Engineer: The target is the hemerythrin domain-containing protein from Sphingomonas cavernae.

Target sequence: MGAASLRGISPGGEPASMSNLTILRAQHDELLRQAGILKGYIGLAAAPDTVELFRVRQSFANALIAHLAEEDWVLYPRLLKNNDPVIVDTAQAFVDEMGGLLDAFRSWSTRWTADSIRREWNEFCVETEGLLSALAIRIERENTQLYPLADRGDAIAA

Starting binder: TAEEIAEALLEFLSPEFLPEFRRYRDDPWIFEFIAQNVAGYFPDDPEERKEIIEILEEKAEKIEDEEDREAYLKLLEILKEFLQ

Here is the predicted structure of the unmutated complex.
């Protein structure tokens, strides 16, 4: 399969790997943009308006969910079925590490309600900064390590 | 302020986001994560919680597409459990 050309490949499926990585990289840009907005709020000395902070958090969460779903539904199933064991092993390591990050975001959502944020603003800011930093590091690793292998794997496997 | 929170919650559950609910409804982790995020912003007052839930239930009844309605109702059931 000549993965270098997306036109003329089956319209229903597998060649979407090229447009999938384009989508994934765009989602990274949006996720970093949303993280930057949220980071601006956690730099404030006091908790902002409750509704304003909620909208910023939910916009970030929506971007995160959309990205994780795209990776879980499309990218990782494809990479884990690849014939190249380097690609499979790398993808598996990224999947394994993702579980811890997702657990941290779920704990974060549970811990930080409108009321607990107002009571413990500084703790919210510290924890949120840590999560956003961990996310940014993972995004960089996906961009520089995982996604290039996915590109090469498609070209080689063709 | 409860009204303001309800408005923000309804924006999250707007038609713009309904395709994402349909897409994710069979993924328990993603769907529960969505519900947990929403639950964390409900006020603590039980009467305000009840008012917000009633508004969301009324919105769900007006959804004509069966798949969209079922996904929304599934989300509401999970949300109500988190609010208990």
């Amino acid at each position: 399969m000549g993965a270098a050309s997306l036109r003329g490949i089956s319209p229903g499926g597998e060649p979407a790997s090229m447009s999938n990585l384009t989508i994934l990289r765009a989602q990274h840009d949006e996720l970093l943009r949303q993280a930057g907005i949220l980071k601006g709020y956690i730099g404030l000395a006091a908790a902002p308006d409750t509704v304003e902070l909620f909208r910023v958090r939910q916009s970030f969460a929506n971007a995160l969910i959309a990205h994780l779903a795209e990776e879980d539904w499309v990218l990782y199933p494809r990479l884990l079925k690849n014939n190249d064991p380097v690609i499979v092993d790398t993808a598996q390591a990224f999947v394994d590490e993702m579980g811890g990050l997702l657990d941290a975001f779920r704990s974060w959502s549970t811990r930080w309600t409108a009321d607990s944020i107002r009571r413990e603003w500084n703790e919210f800011c510290v924890e949120t900064e840590g999560l956003l930093s961990a996310l940014a590091i993972r995004i960089e690793r996906e961009n520089t390590q995982l996604y290039p292998l996915a590109d090469r794997g498609d070209a080689i496997a063709a | 302020t409860a009204e303001e929170i309800a408005e923000a919650l309804l924006e999250f559950l707007s038609p713009e986001f309904l395709p994402e609910f349909r897409r994710y409804r069979d993924d328990p982790w993603i769907f529960e994560f969505i519900a947990q995020n929403v639950a964390g912003y409900f006020p603590d007052d039980p009467e305000e919680r009840k008012e917000i839930i009633e508004i969301l239930e009324e919105k769900a009844e007006k959804i004509e597409d069966e798949e969209d309605r079922e996904a929304y109702l599934k989300l509401l059931e999970i949300l109500k459990e988190f609010l208990q």

Analyst: All structures and binding outcomes here come from computation, not measurement.

Engineer: Is the W29Y mutant worth pursuing for binding?

Analyst: Not for binding; the prediction is essentially unchanged, so the start remains the running best. In the binder's third helix, tyrosine rests against target L102 just as tryptophan does, so a smaller ring seems sufficient. A backbone hydrogen bond from binder G40 to target A114 disappears without evident cost.

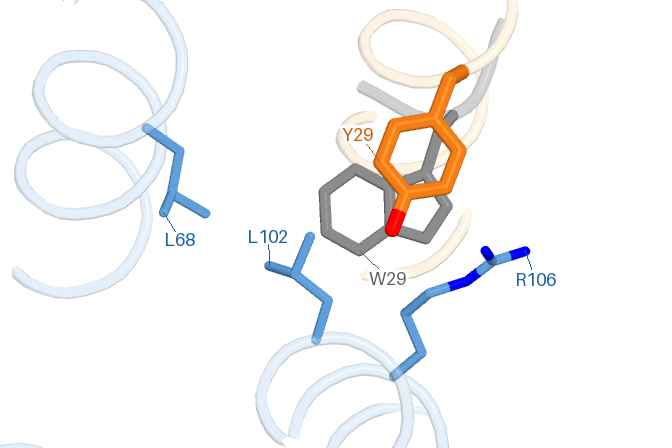
W29Y near target L68, L102 and R106, with the old side chain gray, the new one orange and target residues blue. Only one of the repeated predictions is pictured each time, with dashes for its possible hydrogen bonds; some don't hold up in repeat predictions, and the text doesn't count them.

Engineer: Is W29V+G40Y better, worse or the same as the running best?

Analyst: Worse, as predicted. Originally, binder W29 touches target L102 and binder G40 makes that backbone bond to A114, but the mutant has no reliable pose to compare. A bulky tyrosine may crowd a spot where glycine lets the backbones approach, though the two substitutions cannot be separated.

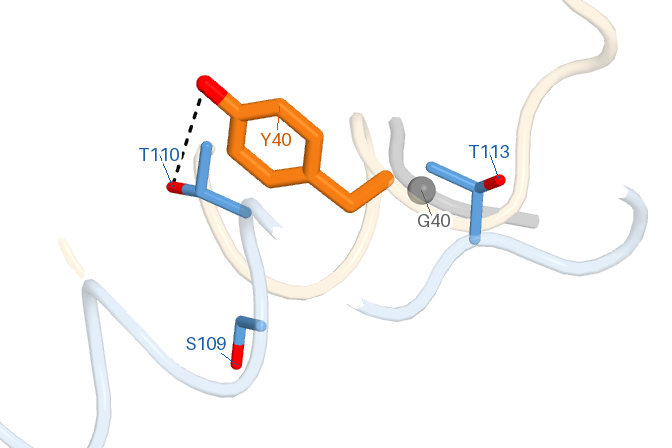
G40Y with target S109, T110 and T113.

Engineer: Before I put E7D+F17W on the order sheet, does it hurt binding?

Analyst: Yes, predicted binding suffers. Binder E7, in the first helix, has no lasting target contact, while F17, in the following loop, lies against target N62. The mutant cannot be placed with confidence, so contacts offer no explanation. Tryptophan could be too large there, or aspartate could weaken the helix.

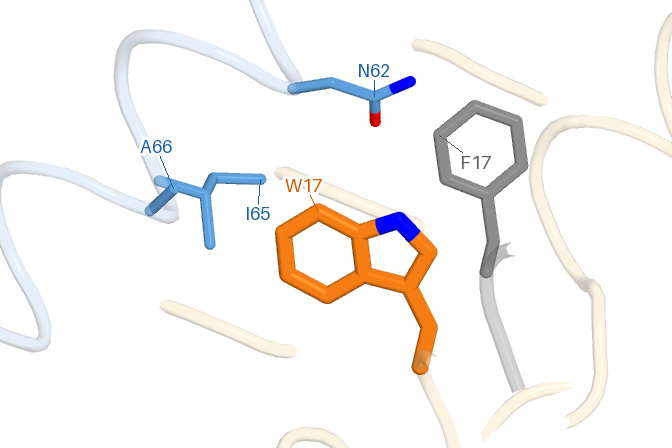
F17W with target N62, I65 and A66.

Engineer: Is binding worse or better with Y41K?

Analyst: It is expected to be worse. Binder Y41, in the third helix, leans on target F54 and R57 and hydrogen-bonds to R57. With lysine, the pose becomes uncertain. Removing the ring and putting a positive charge beside an arginine are both plausible causes.

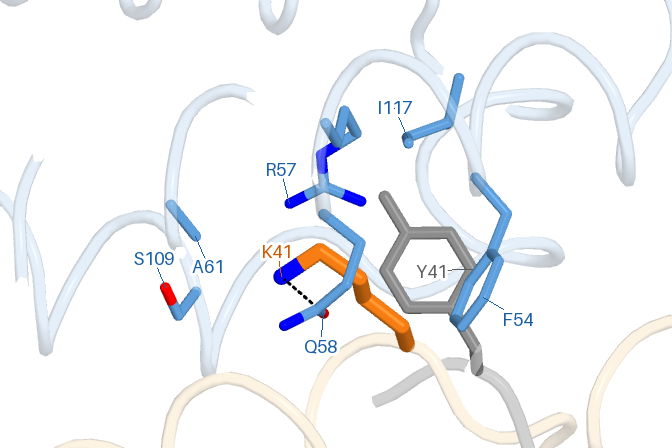
Y41K with target F54, R57, Q58, A61, S109 and I117.

Engineer: What consequence does W29T have for binding?

Analyst: Practically none is predicted. Threonine gives up the contact with target L102, and binder G40 loses its backbone bond, while binder F12 gains target F54 and binder D27 gains target W73. With both tyrosine and threonine tolerated, position 29 appears to contribute little.

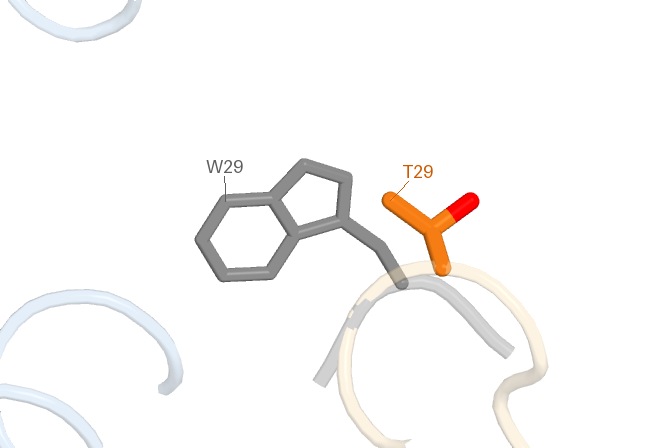
W29T, with the old binder laid onto the new pose and no target residue close enough to draw.

Engineer: Is I34A worth pursuing?

Analyst: Not for binding, which is computed to stay about level. Isoleucine at this third-helix position sits against target I65, whereas alanine only grazes it. Binder I30 picks up I65 and binder Q36 hydrogen-bonds to target T110, perhaps compensating, although binder R23 leaves target W73. The start is still the running best.

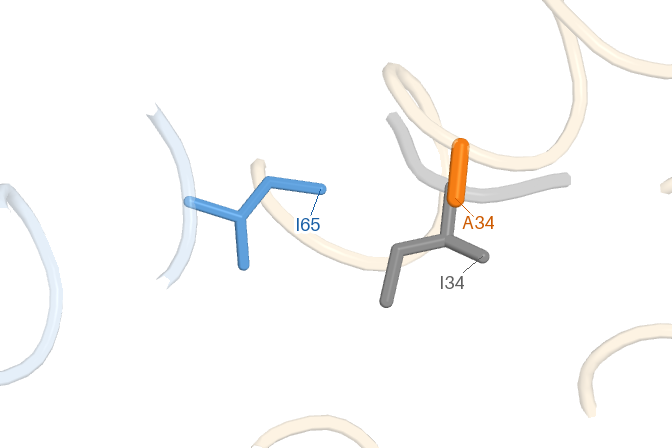
I34A with target I65.

Engineer: How does I30W+V38Y compare with the running best: better, worse or the same?

Analyst: Far better in the prediction, and it becomes the running best. Both positions lie in the binder's third helix. I30 rests on target A69, but tryptophan spreads across I65, L68, A69, D72, W73 and L102 and hydrogen-bonds to D72. Its broad ring suits that largely hydrophobic patch, and its NH suits the carboxylate. Binder V38 has no consistent contact, whereas tyrosine lies along target Q58 and hydrogen-bonds to the polar Q58 and N62. Binder F33 also reaches target L102. Either substitution, or both, could supply the gain.

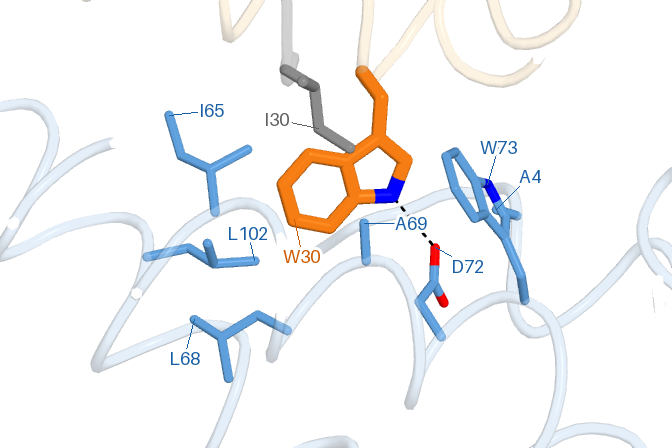
I30W with target I65, L68, A69, D72, W73 and L102.

Engineer: Would W30Y+G40F hurt binding if I ordered it?

Analyst: Yes, modelled binding suffers greatly. Tyrosine at binder position 30 keeps a hydrogen bond to target D72 and adds one to the L68 backbone, but misses L102. Phenylalanine at 40 presses against target F54, R57, W112, T113 and I117, where glycine only brushes the surface. Meanwhile binder Y38 loses its hydrogen bonds to target Q58 and N62, and binder Y41 its bond to Q58. The added bulk may shift the helix, so new contacts need not mean a better fit.

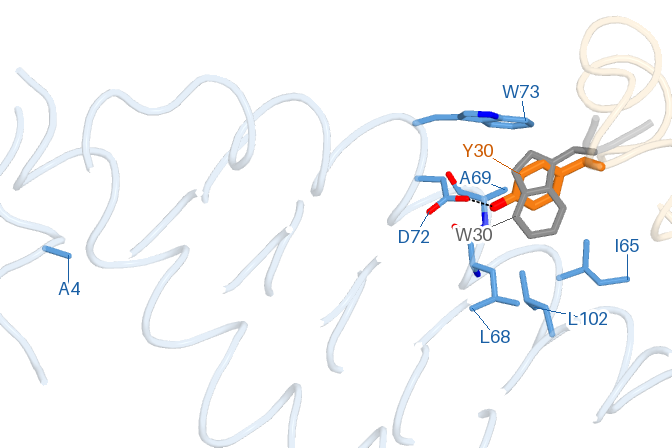
W30Y with target I65, L68, A69, D72, W73 and L102.

Engineer: Is binding worse or better with W30Y alone?

Analyst: Worse, by the prediction. Tyrosine retains target I65, A69 and W73 but loses L68, L102 and D72, hydrogen bond included. The smaller ring seems unable to fill the patch. The drop is milder than with the double mutant, suggesting that G40F adds a penalty of its own.

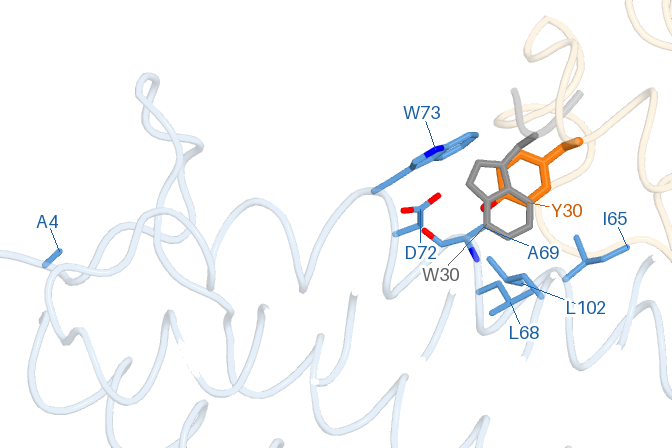
W30Y alone, with target I65, L68, A69, D72, W73 and L102.

Engineer: What does E11Q+E20D do to binding?

Analyst: Next to nothing, computationally, so it is not kept. Binder E11, in the first helix, forms a salt bridge with target R55, which neutral glutamine hardly touches. Binder position 20, in the second helix, only skims target W73 with either acid. Binder Y38 and Y41 also lose hydrogen bonds to target Q58. The salt bridge looks dispensable, perhaps because water competes for such charges.

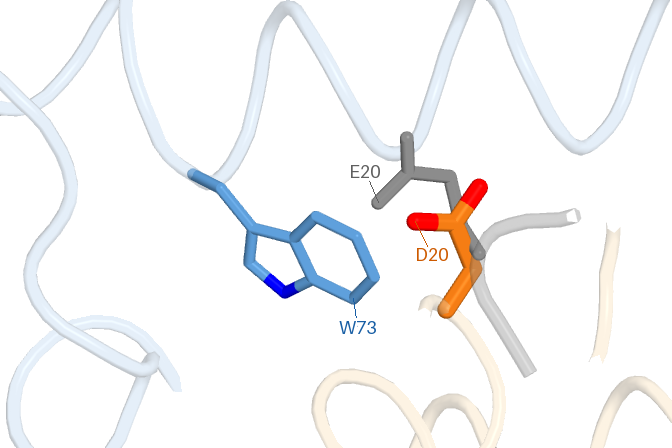
E20D with target W73.

Engineer: Is W30M worth pursuing for binding?

Analyst: No, it is predicted to bind far worse. Methionine still meets target I65, L68, A69 and W73, but it misses L102 and cannot replace the hydrogen bond to D72. Binder Y38 also loses its bond to target N62. Together with W30Y, this suggests that the patch favors a large, rigid ring, and that hydrophobicity alone is insufficient.

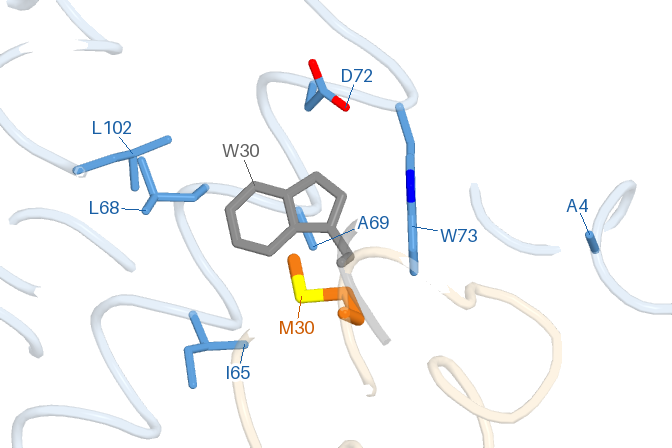
W30M with target I65, L68, A69, D72, W73 and L102.

Engineer: Is D27F better, worse or the same as the running best?

Analyst: The computed result is far worse. Binder D27, in the loop before the third helix, sits near the like-charged target D72, but it also forms a salt bridge with target R7 and hydrogen-bonds to W73 while resting against it. Phenylalanine keeps only the packing on W73, and binder W30 slips off target L102. The aspartate's polar partnerships apparently outweigh any repulsion.

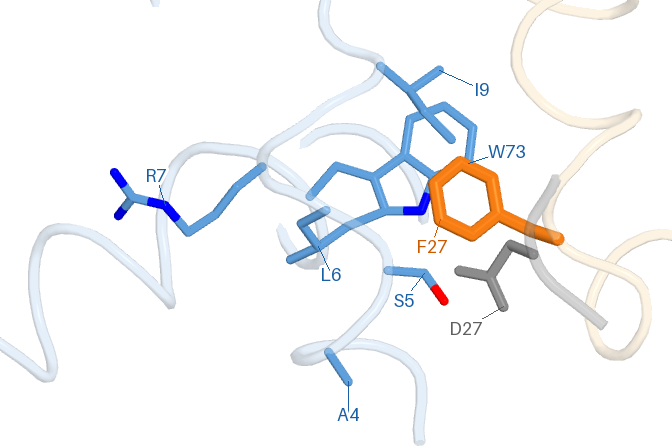
D27F with target A4, S5, L6, R7, I9 and W73.

Engineer: Before Y24L+Q36E goes on the order sheet, does it hurt binding?

Analyst: No, it is predicted to help, and both substitutions join the running best. Leucine, in the binder's second helix, covers target I65 and W73 as tyrosine does. In the third helix, glutamate turns glutamine's hydrogen bond with target R106 into a salt bridge and also touches T110. Binder F12 and L18 gain contacts with target N62, while a few others lapse, including binder W30's packing against target D72. Charge pairing is a plausible reason, but neither substitution is tested alone.

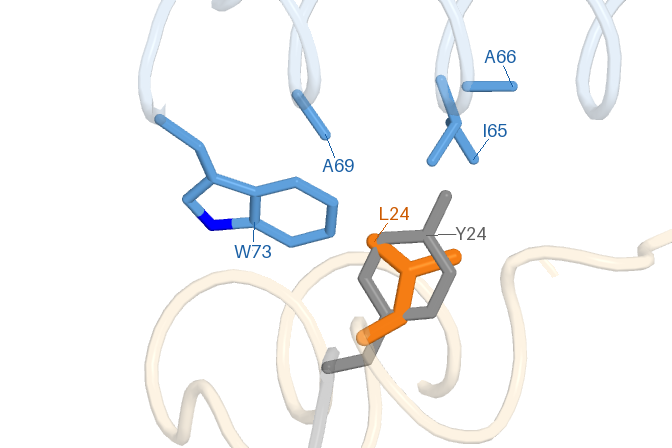
Y24L with target I65, A66, A69 and W73.

Engineer: Is binding worse or better with F33D+D44L?

Analyst: Much worse, as modelled. Binder F33, in the third helix, nestles among target I65, L102, F105 and R106. Binder D44, in the loop beyond, touches target D115 and makes a backbone hydrogen bond with it despite their like charges. No dependable pose emerges for the mutant. Putting a carboxylate into a mostly hydrophobic site is probably costly, but D44L may share the blame.

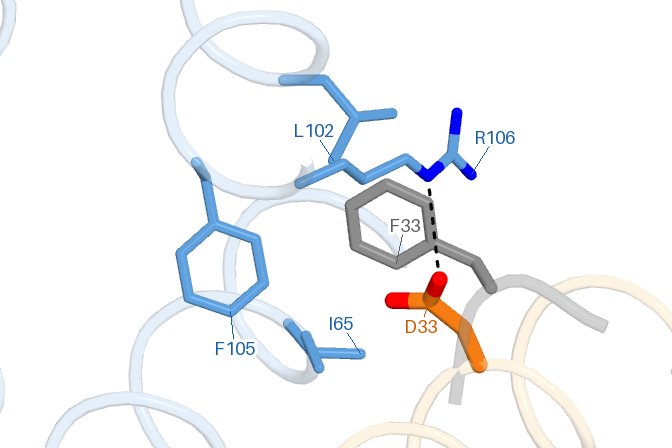
F33D with target I65, L102, F105 and R106.

Engineer: What consequence does L18T+F33L have?

Analyst: Predicted binding becomes weaker. Leucine at binder position 33 keeps target I65, F105 and R106 but falls short of L102. In the binder's first loop, threonine at 18 abandons leucine's contact with target N62, and binder F12 and F17 lose their backbone hydrogen bonds to N62. Both sites lose contact, so either could be responsible.

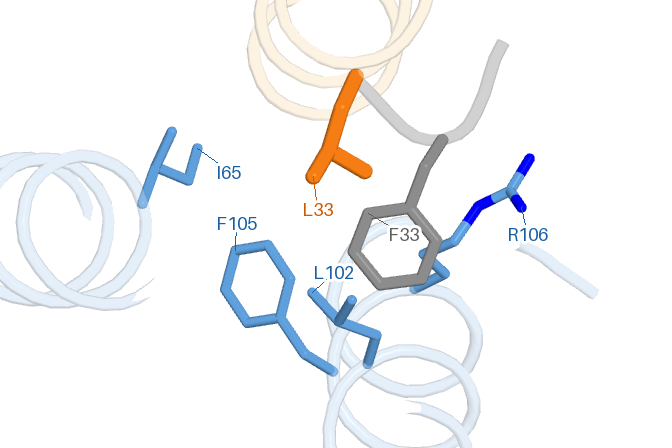
F33L with target I65, L102, F105 and R106.

Engineer: Is the I34L mutant worth pursuing?

Analyst: Yes, it is expected to bind better, and it becomes the running best. Leucine makes only glancing contact with target I65, less than isoleucine. Elsewhere, binder W30 regains packing on target D72, binder N37 on target I65, and binder Y38 hydrogen-bonds to target Q58 again. Since alanine is tolerated in the starting design, direct contact here seems unimportant, and leucine may instead help the helix settle.

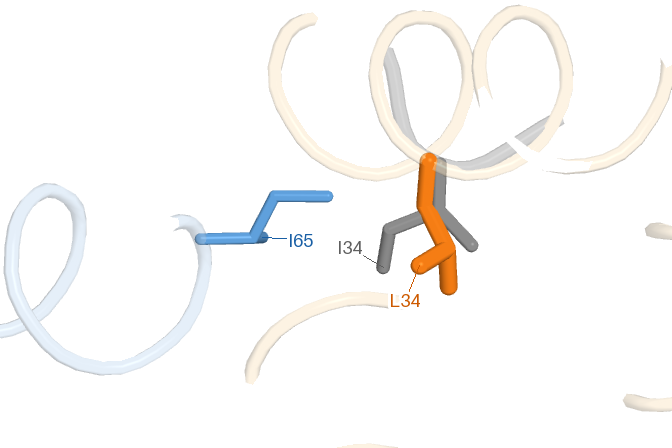
I34L with target I65.

Engineer: Which design is best overall?

Analyst: The one carrying Y24L+I30W+I34L+Q36E+V38Y. It is predicted to bind far better than the start, with a confidently modelled interface.

Final binder: TAEEIAEALLEFLSPEFLPEFRRLRDDPWWFEFLAENYAGYFPDDPEERKEIIEILEEKAEKIEDEEDREAYLKLLEILKEFLQ

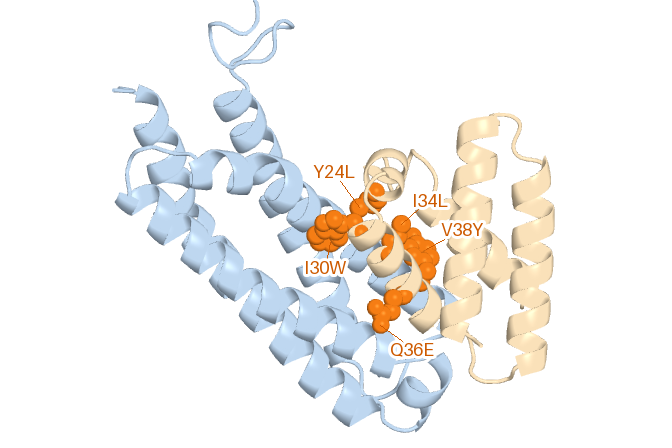
The whole final complex, with the target pale blue, the binder pale orange and side chains that differ from the start as orange spheres.

Engineer: What does this target want from a binder?

Analyst: The predictions favor a binder whose third helix covers the hydrophobic surface around target I65, L68, A69, W73, L102 and F105. The clearest preference is tryptophan at binder position 30, filling that patch and hydrogen-bonding to target D72. They also favor aspartate at 27, beside target W73 and R7, and tyrosine at 41, against target F54 and R57.

Less certainly, because the evidence comes from paired substitutions, they favor phenylalanine at binder position 33, tyrosine at 38 for target Q58 and N62, glutamate at 36 for target R106, and leucines at 18 and 24. Leucine at 34 seems to help indirectly, while position 29 and the salt bridge from 11 appear forgiving.

They argue against shrinking binder W30, putting lysine at 41, and probably against bulky rings at 40 or an acid at 33. They also discourage trading binder D27 for a hydrophobic ring merely because a like charge is nearby, since that sacrifices its polar contacts.